Biochemist: The target is an aryl carrier domain-containing protein from Streptomycetaceae.

Its sequence is: MPRTDRTETNGTTNGTDSTRGTKPAPATPAPPVTGEELRSVLAELIGVSPAEIEDDANLIRLGLGSLEMMRLVTKWRRAGLGVDFGELTSTPTFAAWNDRITQELTEKTG

The starting minibinder is: SEAMVRATVSWFLTAVVKWASEDREDMTIPEILTQVVTLIAKFSTREQGRIYGLLFNALKRQVKKHPGNEALRDFKEAFKKQRKEQKKEAAAN

Modelled complex:
């Protein structure tokens, strides 16, 4: 096989691009962020300053996209948090999400 | 309500189509389906059936528009299977 360097990604590319990375799965999921770090992440995803994300403001109305929200929840679930996408969309606010994530992290480490 | 049903369908369709056309390494199809199912479960049984039907029909149209996008086709097939499983669970209750 002439191309055995960095481009050898196991050549089963028949219609499954969802696992295209060089590894079959992430080695260690990054821990979820909370507090002001979470506010900053949300602000970046929406395209506003963190100060514009008031605790009880509706994140979807502020501009949080559907794909970005799915990505956040996926990262949290990969970190072992039992958060529910339907639950989070019911109260899509920084305060509710931060409280829920903080509670899950406390229960996971306790 | 019908307005919330249609907004939900549009919201998920937007996410799936964008996912299938962009960076697909950060989510798998089962992970996306889990999120779709948990939100749809907040609706009444009748509305759930309506959301599944509308979203499936929209996915079929998107696959026809983008026949070379295998991830989109794979998602549509996985969603079809999930819809059948949801119907089985609903009938068992």
């Amino acid at each position: 096989m002439p191309r055995t360097d960095r481009t050898e990604t196991n050549g089963t590319t028949n219609g499954t691009d969802s696992t295209r990375g060089t590894k079959p799965a992430p080695a260690t999921p990054a821990p979820p962020v909370t507090g002001e770090e979470l506010r900053s992440v949300l602000a970046e995803l929406i395209g506003v300053s963190p100060a514009e994300i008031e605790d009880d403001a509706n994140l979807i109305r502020l501009g949080l996209g559907s794909l970005e929200m799915m990505r956040l929840v996926t990262k949290w679930r990969r970190a072992g948090l039992g958060v529910d996408f339907g639950e989070l969309t019911s109260t899509p606010t920084f305060a509710a999400w931060n409280d829920r994530i903080t509670q899950e992290l406390t229960e996971k480490t306790g | 309500s019908e307005a919330m049903v249609r907004a939900t369908v549009s919201w998920f369709l937007t996410a799936v189509v964008k996912w299938a056309s962009e960076d697909r390494e950060d989510m798998t199809i089962p992970e996306i389906l889990t999120q779709v199912v948990t939100l749809i479960a907040k609706f009444s049984t009748r509305e759930q059936g309506r959301i599944y039907g509308l979203l499936f029909n929209a996915l079929k149209r998107q696959v026809k528009k983008h026949p070379g996008n295998e991830a989109l086709r794979d998602f549509k097939e996985a969603f079809k299977k999930q819809r059948k499983e949801q119907k089985k669970e609903a009938a068992a209750n």

Structural biologist: All structures and binding changes here come from computational prediction, not laboratory measurement.

Biochemist: What happens when binder Asp74, in helix 4, is mutated to Lys?

Structural biologist: Asp74 has no consistent contact with the target. Predicted affinity is essentially unchanged, so the starting design remains our reference, the best so far. The lysine finds no partner either, which probably explains why reversing the charge matters so little.

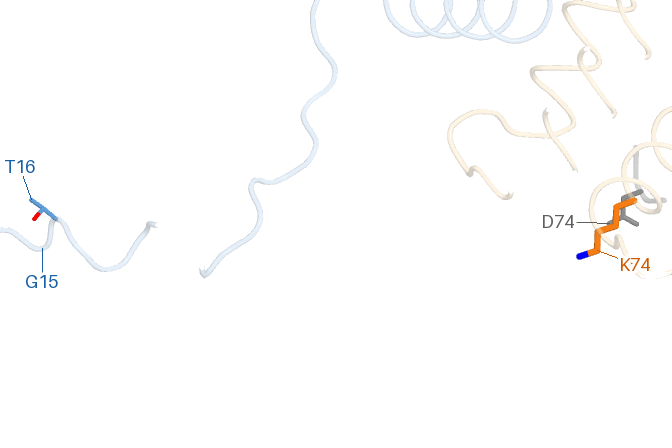
Binder Asp74 to Lys, with the old side chain gray, the new one orange, and target Gly15 and Thr16 blue. The close-ups each come from a single predicted structure, whose polar contacts are dashed; the text goes by what most predictions agree on, which may be fewer bonds.

Biochemist: What about Met27 to Asn, in the loop between the binder's first two helices?

Structural biologist: Met27 lies against target Met70, Arg71 and Thr74. This variant comes out far behind in the prediction. It cannot be placed reliably on the target, so its contacts are unknown, but a short polar amide is probably a poor substitute for methionine's long, flexible, nonpolar chain.

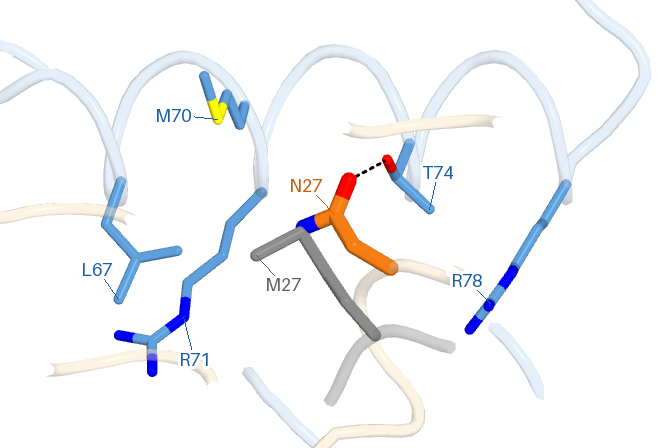
Binder Met27 to Asn, with target Met70, Arg71 and Thr74.

Biochemist: And Trp11 to Phe, in helix 1?

Structural biologist: Trp11 rests on target Ser66, Met69 and Phe85, with a backbone hydrogen bond to Ser66. Predicted affinity is higher, and this variant becomes the reference. Phe11 keeps all those interactions, while binder Ala15 loses contact with target Met70. The smaller ring may fit more comfortably, though the contacts alone don't explain the gain.

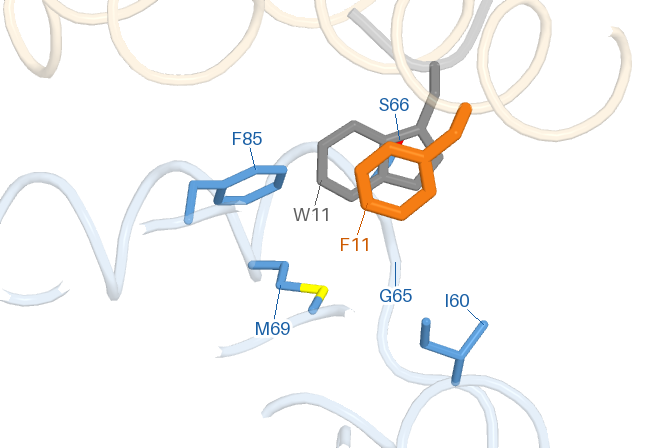
Binder Trp11 to Phe, with target Ile60, Ser66, Met69 and Phe85.

Biochemist: Suppose Ala15 to Ser in helix 1 comes with Lys42 to His in helix 2.

Structural biologist: Ala15 touches target Ser66 and Leu67, and its backbone hydrogen-bonds to Ser66. Lys42 meets target Gly86 and forms a salt bridge with Asp84. The modelled interface deteriorates, so neither mutation is kept. Ser15 hydrogen-bonds to target Ser66 but loses alanine's packing, His42 retains only the Gly86 contact, and binder Phe11 loses its backbone hydrogen bond. Either the added polarity at 15 or the missing salt bridge could be responsible.

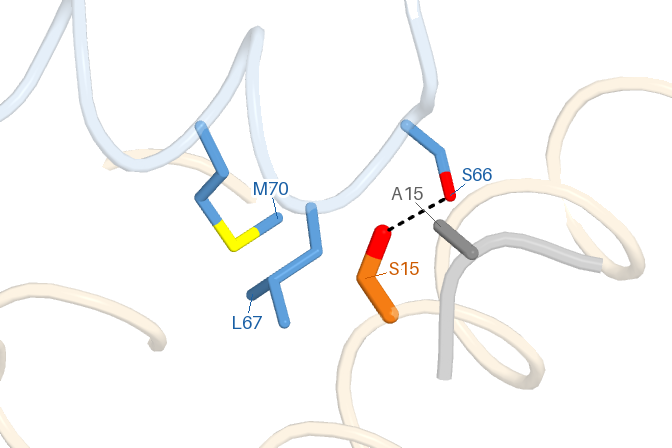
Binder Ala15 to Ser, with target Ser66, Leu67 and Met70.

Biochemist: How does Thr38 to Met, in helix 2, fare?

Structural biologist: Thr38 only grazes target Asp84, Phe85 and Gly86. The calculation has no real preference, and the reference stands. Methionine reaches target Arg77, Asp84 and Phe85, while binder Trp19 and Glu31 pick up target Leu67 and Thr74, respectively. Extra contact evidently need not raise predicted affinity.

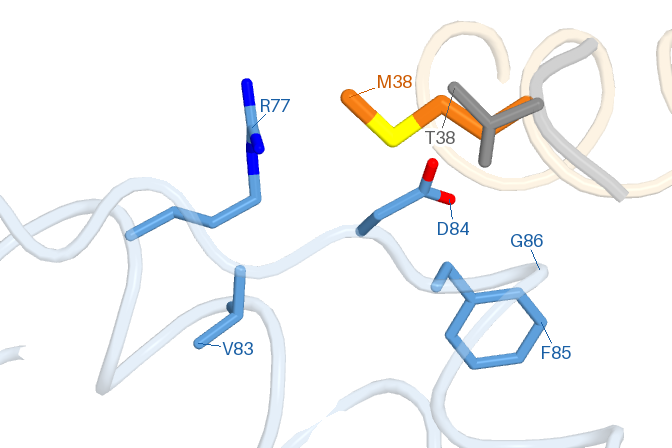
Binder Thr38 to Met, with target Arg77, Asp84, Phe85 and Gly86.

Biochemist: What does Glu70 to Lys do in binder helix 4?

Structural biologist: Glu70 sits away from the target. The variant comes out level and is not retained. Binder Trp19 gains contact with target Leu67, but Lys70 itself engages nothing, so its charge seems unimportant to the interface.

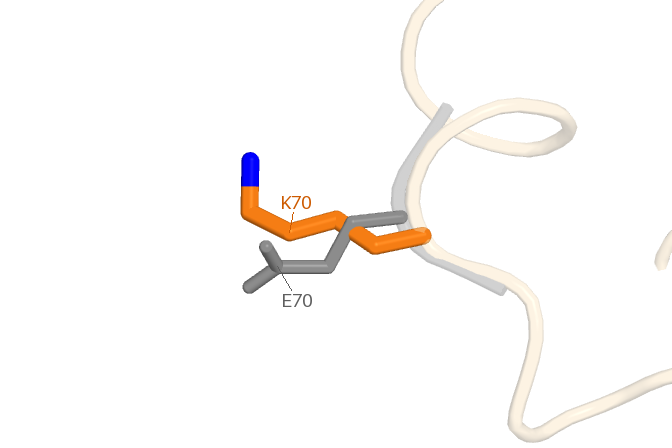
Binder Glu70 to Lys, with no target residue near enough to draw.

Biochemist: What about Ala15 to Gln on its own?

Structural biologist: Alanine's methyl group sits against target Ser66 and Leu67. The mutation is predicted to destabilize the complex severely, and no trustworthy binding arrangement emerges. I infer that helix 1 approaches the target too closely here to accommodate a long polar side chain.

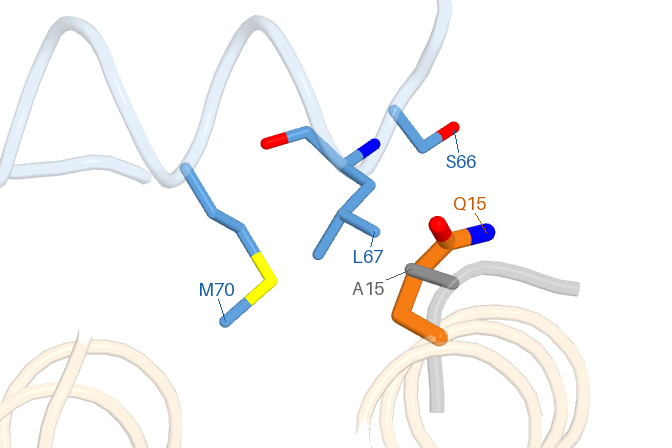
Binder Ala15 to Gln, with target Ser66, Leu67 and Met70.

Biochemist: And Trp19 to Leu together with Leu39 to Tyr?

Structural biologist: Trp19, in helix 1, brushes target Leu67, while Leu39, in helix 2, covers target Phe85 and Gly86. The pair is strongly disfavored by the calculation, leaving the binder's placement uncertain. Tyrosine's bulk and hydroxyl might suit that patch poorly, or losing tryptophan might disturb the binder's own packing. This variant cannot separate the two.

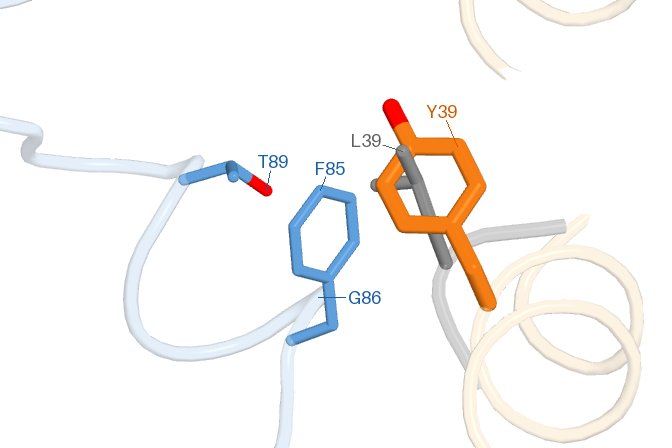
Binder Leu39 to Tyr, with target Phe85, Gly86 and Thr89.

Biochemist: Take the helix 2 neighbours: Glu31 to Tyr and Ile32 to Met.

Structural biologist: Glu31 forms a salt bridge with target Arg78, and Ile32 leans on target Met70. Predicted affinity is much lower, with no dependable geometry to inspect. Removing the charge pair could hurt, as could reshaping the nonpolar contact, but neither mutation can be blamed individually.

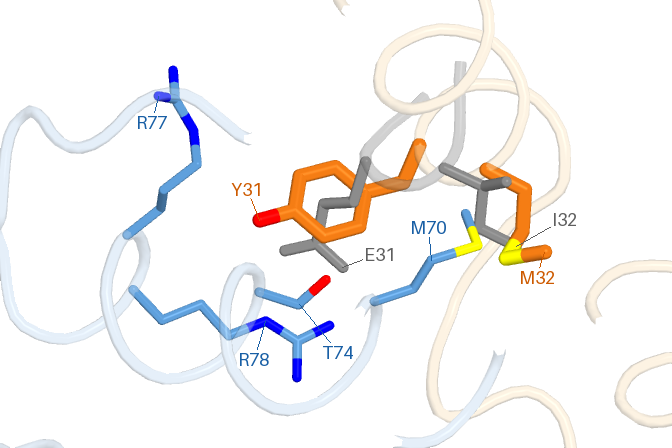
Binder Glu31 to Tyr and Ile32 to Met, with target Met70, Thr74, Arg77 and Arg78.

Biochemist: What comes of Phe12 to Leu with Glu25 to Asp?

Structural biologist: Phe12, in helix 1, contacts target Met70 and Phe85, whereas Glu25, in the loop, has no regular partner. The modelled interface improves, and both mutations enter the reference. Leu12 only skims those residues, but binder Phe11 gains target Ile60, Ala15 regains target Met70, and Trp19 settles against target Leu67. Binder Ile32 loses its packing and Lys42 its salt bridge. Less bulk at 12 may let helix 1 seat better, although a contribution from Asp25, still without a partner, cannot be excluded.

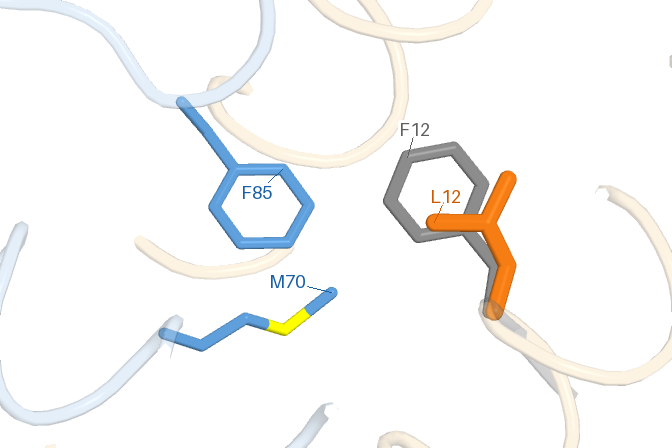
Binder Phe12 to Leu, with target Met70 and Phe85.

Biochemist: From there, what about Phe11 to Arg plus Asp25 to Phe?

Structural biologist: Phe11 now nestles among target Ile60, Ser66, Met69 and Phe85, while Asp25 has no lasting contact. This variant falls far behind in the prediction, and its docking is unresolved. Burying a charge in that largely hydrophobic patch is a plausible cause, though the loop mutation may contribute.

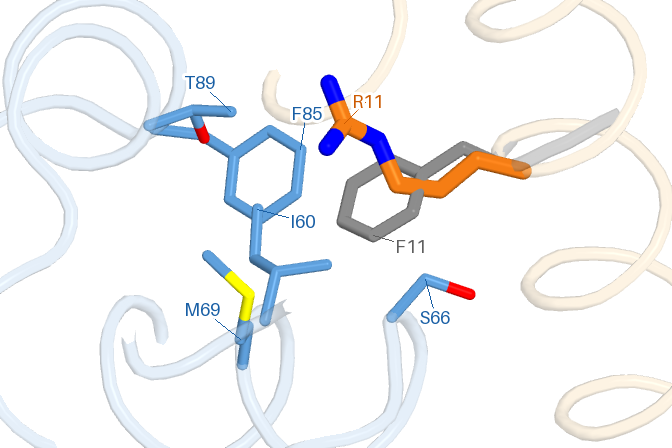
Binder Phe11 to Arg, overlaid on the reference pose, with target Ile60, Ser66, Met69 and Phe85.

Biochemist: And Phe11 to Leu, paired with Asp23 to Asn?

Structural biologist: Phe11 occupies that same patch, and loop residue Asp23 just reaches target Arg71. Predicted affinity is lower, so the reference holds. Leu11 keeps target Ser66 and Phe85 but loses Ile60 and Met69, while Asn23 remains marginal. Binder Ile32 and Lys42 gain target Met70 and Glu87, respectively. Leucine probably fills the patch less fully than phenylalanine, though its effect isn't isolated.

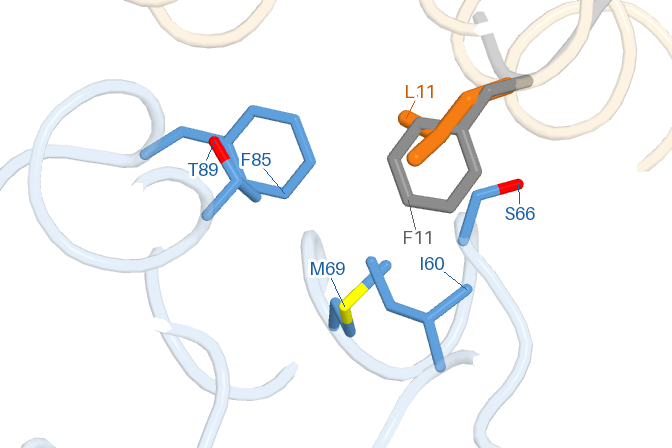
Binder Phe11 to Leu, with target Ile60, Ser66, Met69 and Phe85.

Biochemist: How about combining Ala15 to Phe with Glu31 to Tyr?

Structural biologist: Ala15 is tucked against target Ser66, Leu67 and Met70, and Glu31 pairs with target Arg78. The modelled interface deteriorates sharply, leaving no credible arrangement. Crowding at 15 would agree with the glutamine result, but Tyr31 also appears in another strongly disfavored pair, so either or both could matter.

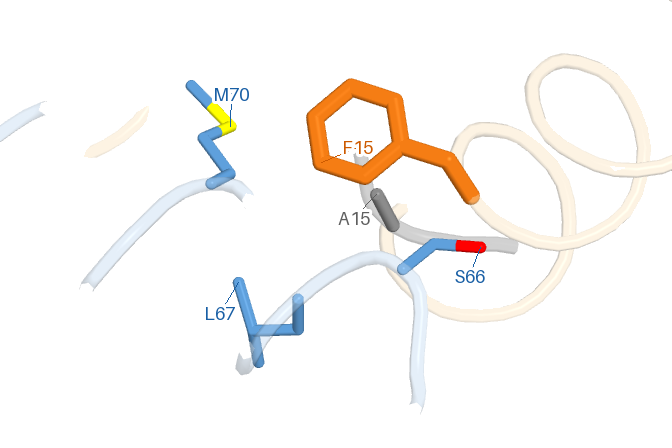
Binder Ala15 to Phe, with target Ser66, Leu67 and Met70.

Biochemist: What does Gln35 to Asn do in helix 2?

Structural biologist: Gln35 hydrogen-bonds to target Thr74 and the Met70 backbone, and lies against Met70, Val73 and Phe85. The mutation is predicted to stabilize the complex and joins the reference. Asn35 preserves the hydrogen bonds and gives up only Val73, while binder Ile32 recovers target Met70. An amide shorter by one methylene may let the helix sit closer while satisfying the same polar partners.

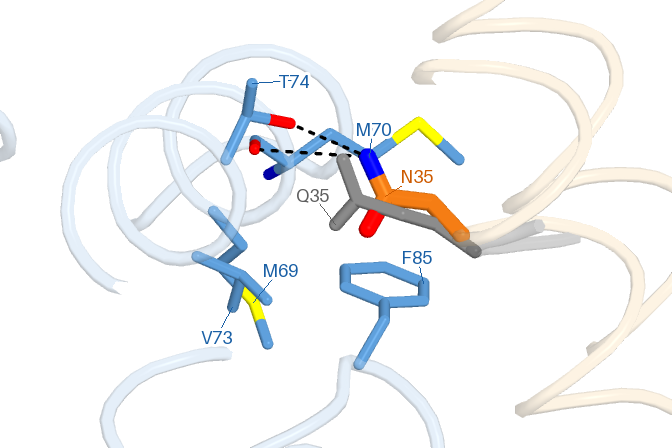
Binder Gln35 to Asn, with target Met70, Val73, Thr74 and Phe85.

Biochemist: What about Lys18 to Leu with Thr28 to Asp?

Structural biologist: Lys18, in helix 1, runs along target Leu67 and forms a salt bridge with Glu68. Thr28, in the loop, lightly touches target Arg78. Predicted affinity hardly moves, and neither mutation is kept. Leu18 loses the salt bridge and only grazes Leu67, while Asp28 has no steady partner. That bridge seems dispensable, unless the two effects cancel.

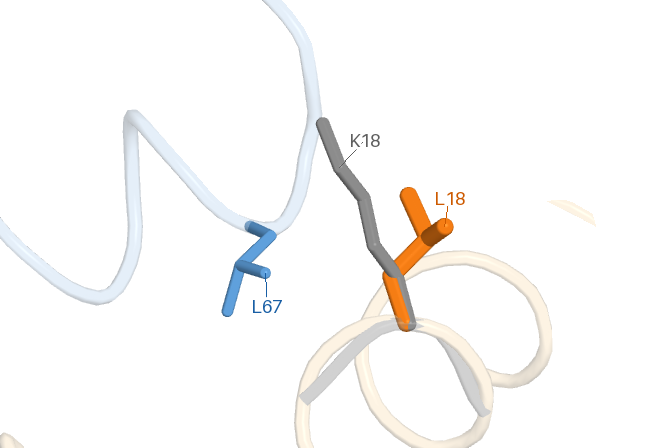
Binder Lys18 to Leu beside target Leu67, with the old binder overlaid on the new pose.

Biochemist: And Arg24 to Pro, in the loop?

Structural biologist: Arg24 puts its positive charge near target Arg71. The prediction is about even, so arginine stays. Proline removes that close approach of like charges and makes no persistent contact. Perhaps solvent already screens the repulsion.

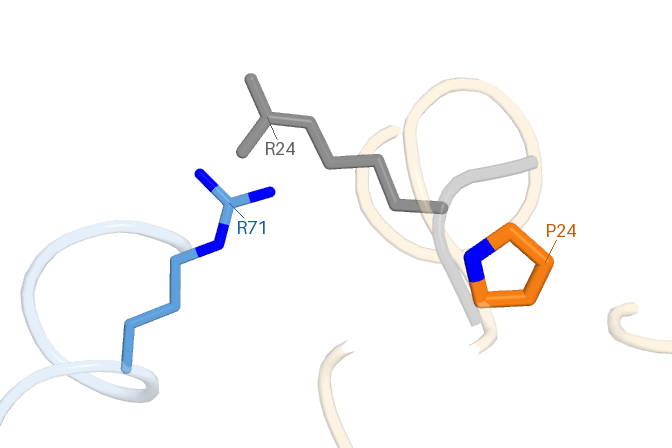
Binder Arg24 to Pro, with target Arg71.

Biochemist: How does Asp26 to Gln, in the same loop, compare?

Structural biologist: Asp26 sits against target Arg71 in a salt bridge, and its backbone hydrogen-bonds to target Arg78. The variant is neither favored nor disfavored, leaving the reference unchanged. Gln26 keeps only the backbone bond. Binder Glu22 loses its own bridge to Arg71 and Trp19 leaves target Leu67, but binder Asp23 takes up both interactions, which may compensate.

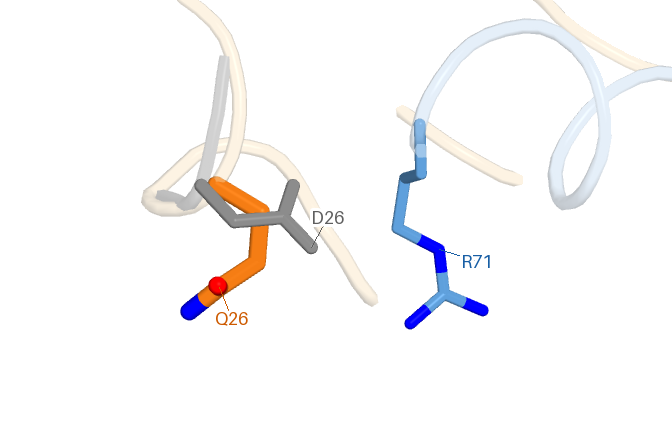
Binder Asp26 to Gln, with target Arg71.

Biochemist: What about Arg24 to Lys?

Structural biologist: Again, the original side chain lies near target Arg71. Predicted affinity is much the same, and the mutation is not carried forward. Lysine stays positive but has no regular target contact. Together with proline, this suggests that position 24 contributes little.

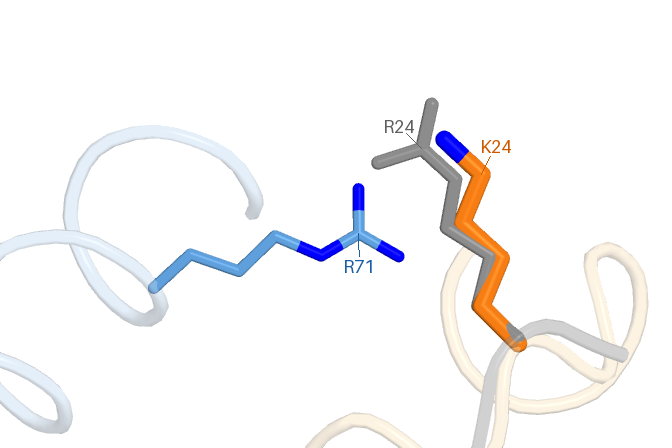
Binder Arg24 to Lys near target Arg71, with the old binder overlaid on the new pose.

Biochemist: And Leu39 to Phe?

Structural biologist: Leu39 now contacts target Phe85, Gly86 and Thr89. The variant roughly ties in the prediction, so leucine remains. Phe39 keeps Phe85 and Thr89 but loses Gly86, and binder Lys42 gains a hydrogen bond to target Thr89. A ring therefore seems tolerable here. The earlier result with Tyr39 may instead reflect its hydroxyl, the accompanying Trp19 to Leu, or the different reference.

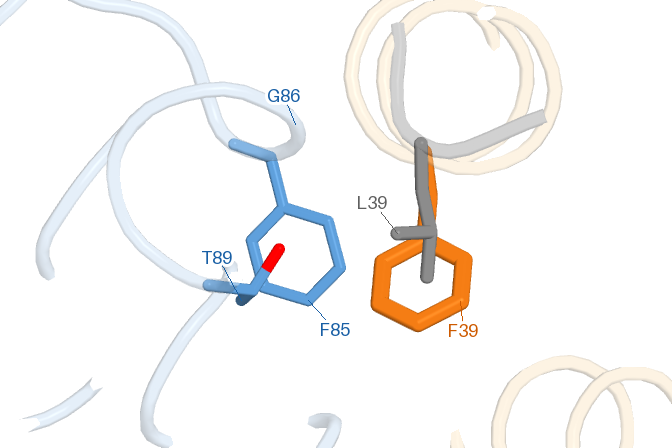
Binder Leu39 to Phe, with target Phe85, Gly86 and Thr89.

Biochemist: Which design is best overall?

Structural biologist: The one combining Trp11 to Phe, Phe12 to Leu, Glu25 to Asp and Gln35 to Asn. It comes out far ahead of the start in the prediction, with a confidently modelled interface.

Its sequence is: SEAMVRATVSFLLTAVVKWASEDRDDMTIPEILTNVVTLIAKFSTREQGRIYGLLFNALKRQVKKHPGNEALRDFKEAFKKQRKEQKKEAAAN

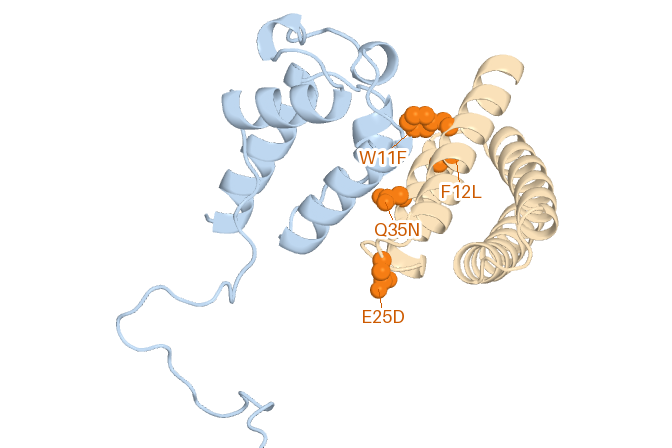
The final complex, with the target pale blue, the binder pale orange, and side chains differing from the start as orange spheres.

Biochemist: So what does this target want from a binder?

Structural biologist: The predictions favor closely fitted nonpolar side chains: Phe11 against target Ile60, Met69 and Phe85, a small Ala15 beside target Ser66 and Leu67, and Met27 across target Met70, Arg71 and Thr74. They also favor a short amide, Asn35, hydrogen-bonding to target Thr74 and the Met70 backbone. Binder Trp19, Ile32 and Leu39 extend the packing, with Phe acceptable at 39, while Leu12 and Asp25 are supported only as a pair. Acidic binder residues face target Arg71 and Arg78. Among them, Asp26 appears replaceable, whereas Glu31 is safer kept.

The calculations most clearly disfavor a long polar residue at binder position 15 or a short polar one at 27. Paired mutations also argue, less directly, against serine or a ring at 15, arginine or leucine at 11, and tyrosine at 31 or 39. Reversing charges in helix 4 or enlarging residue 38 to methionine brings no predicted benefit.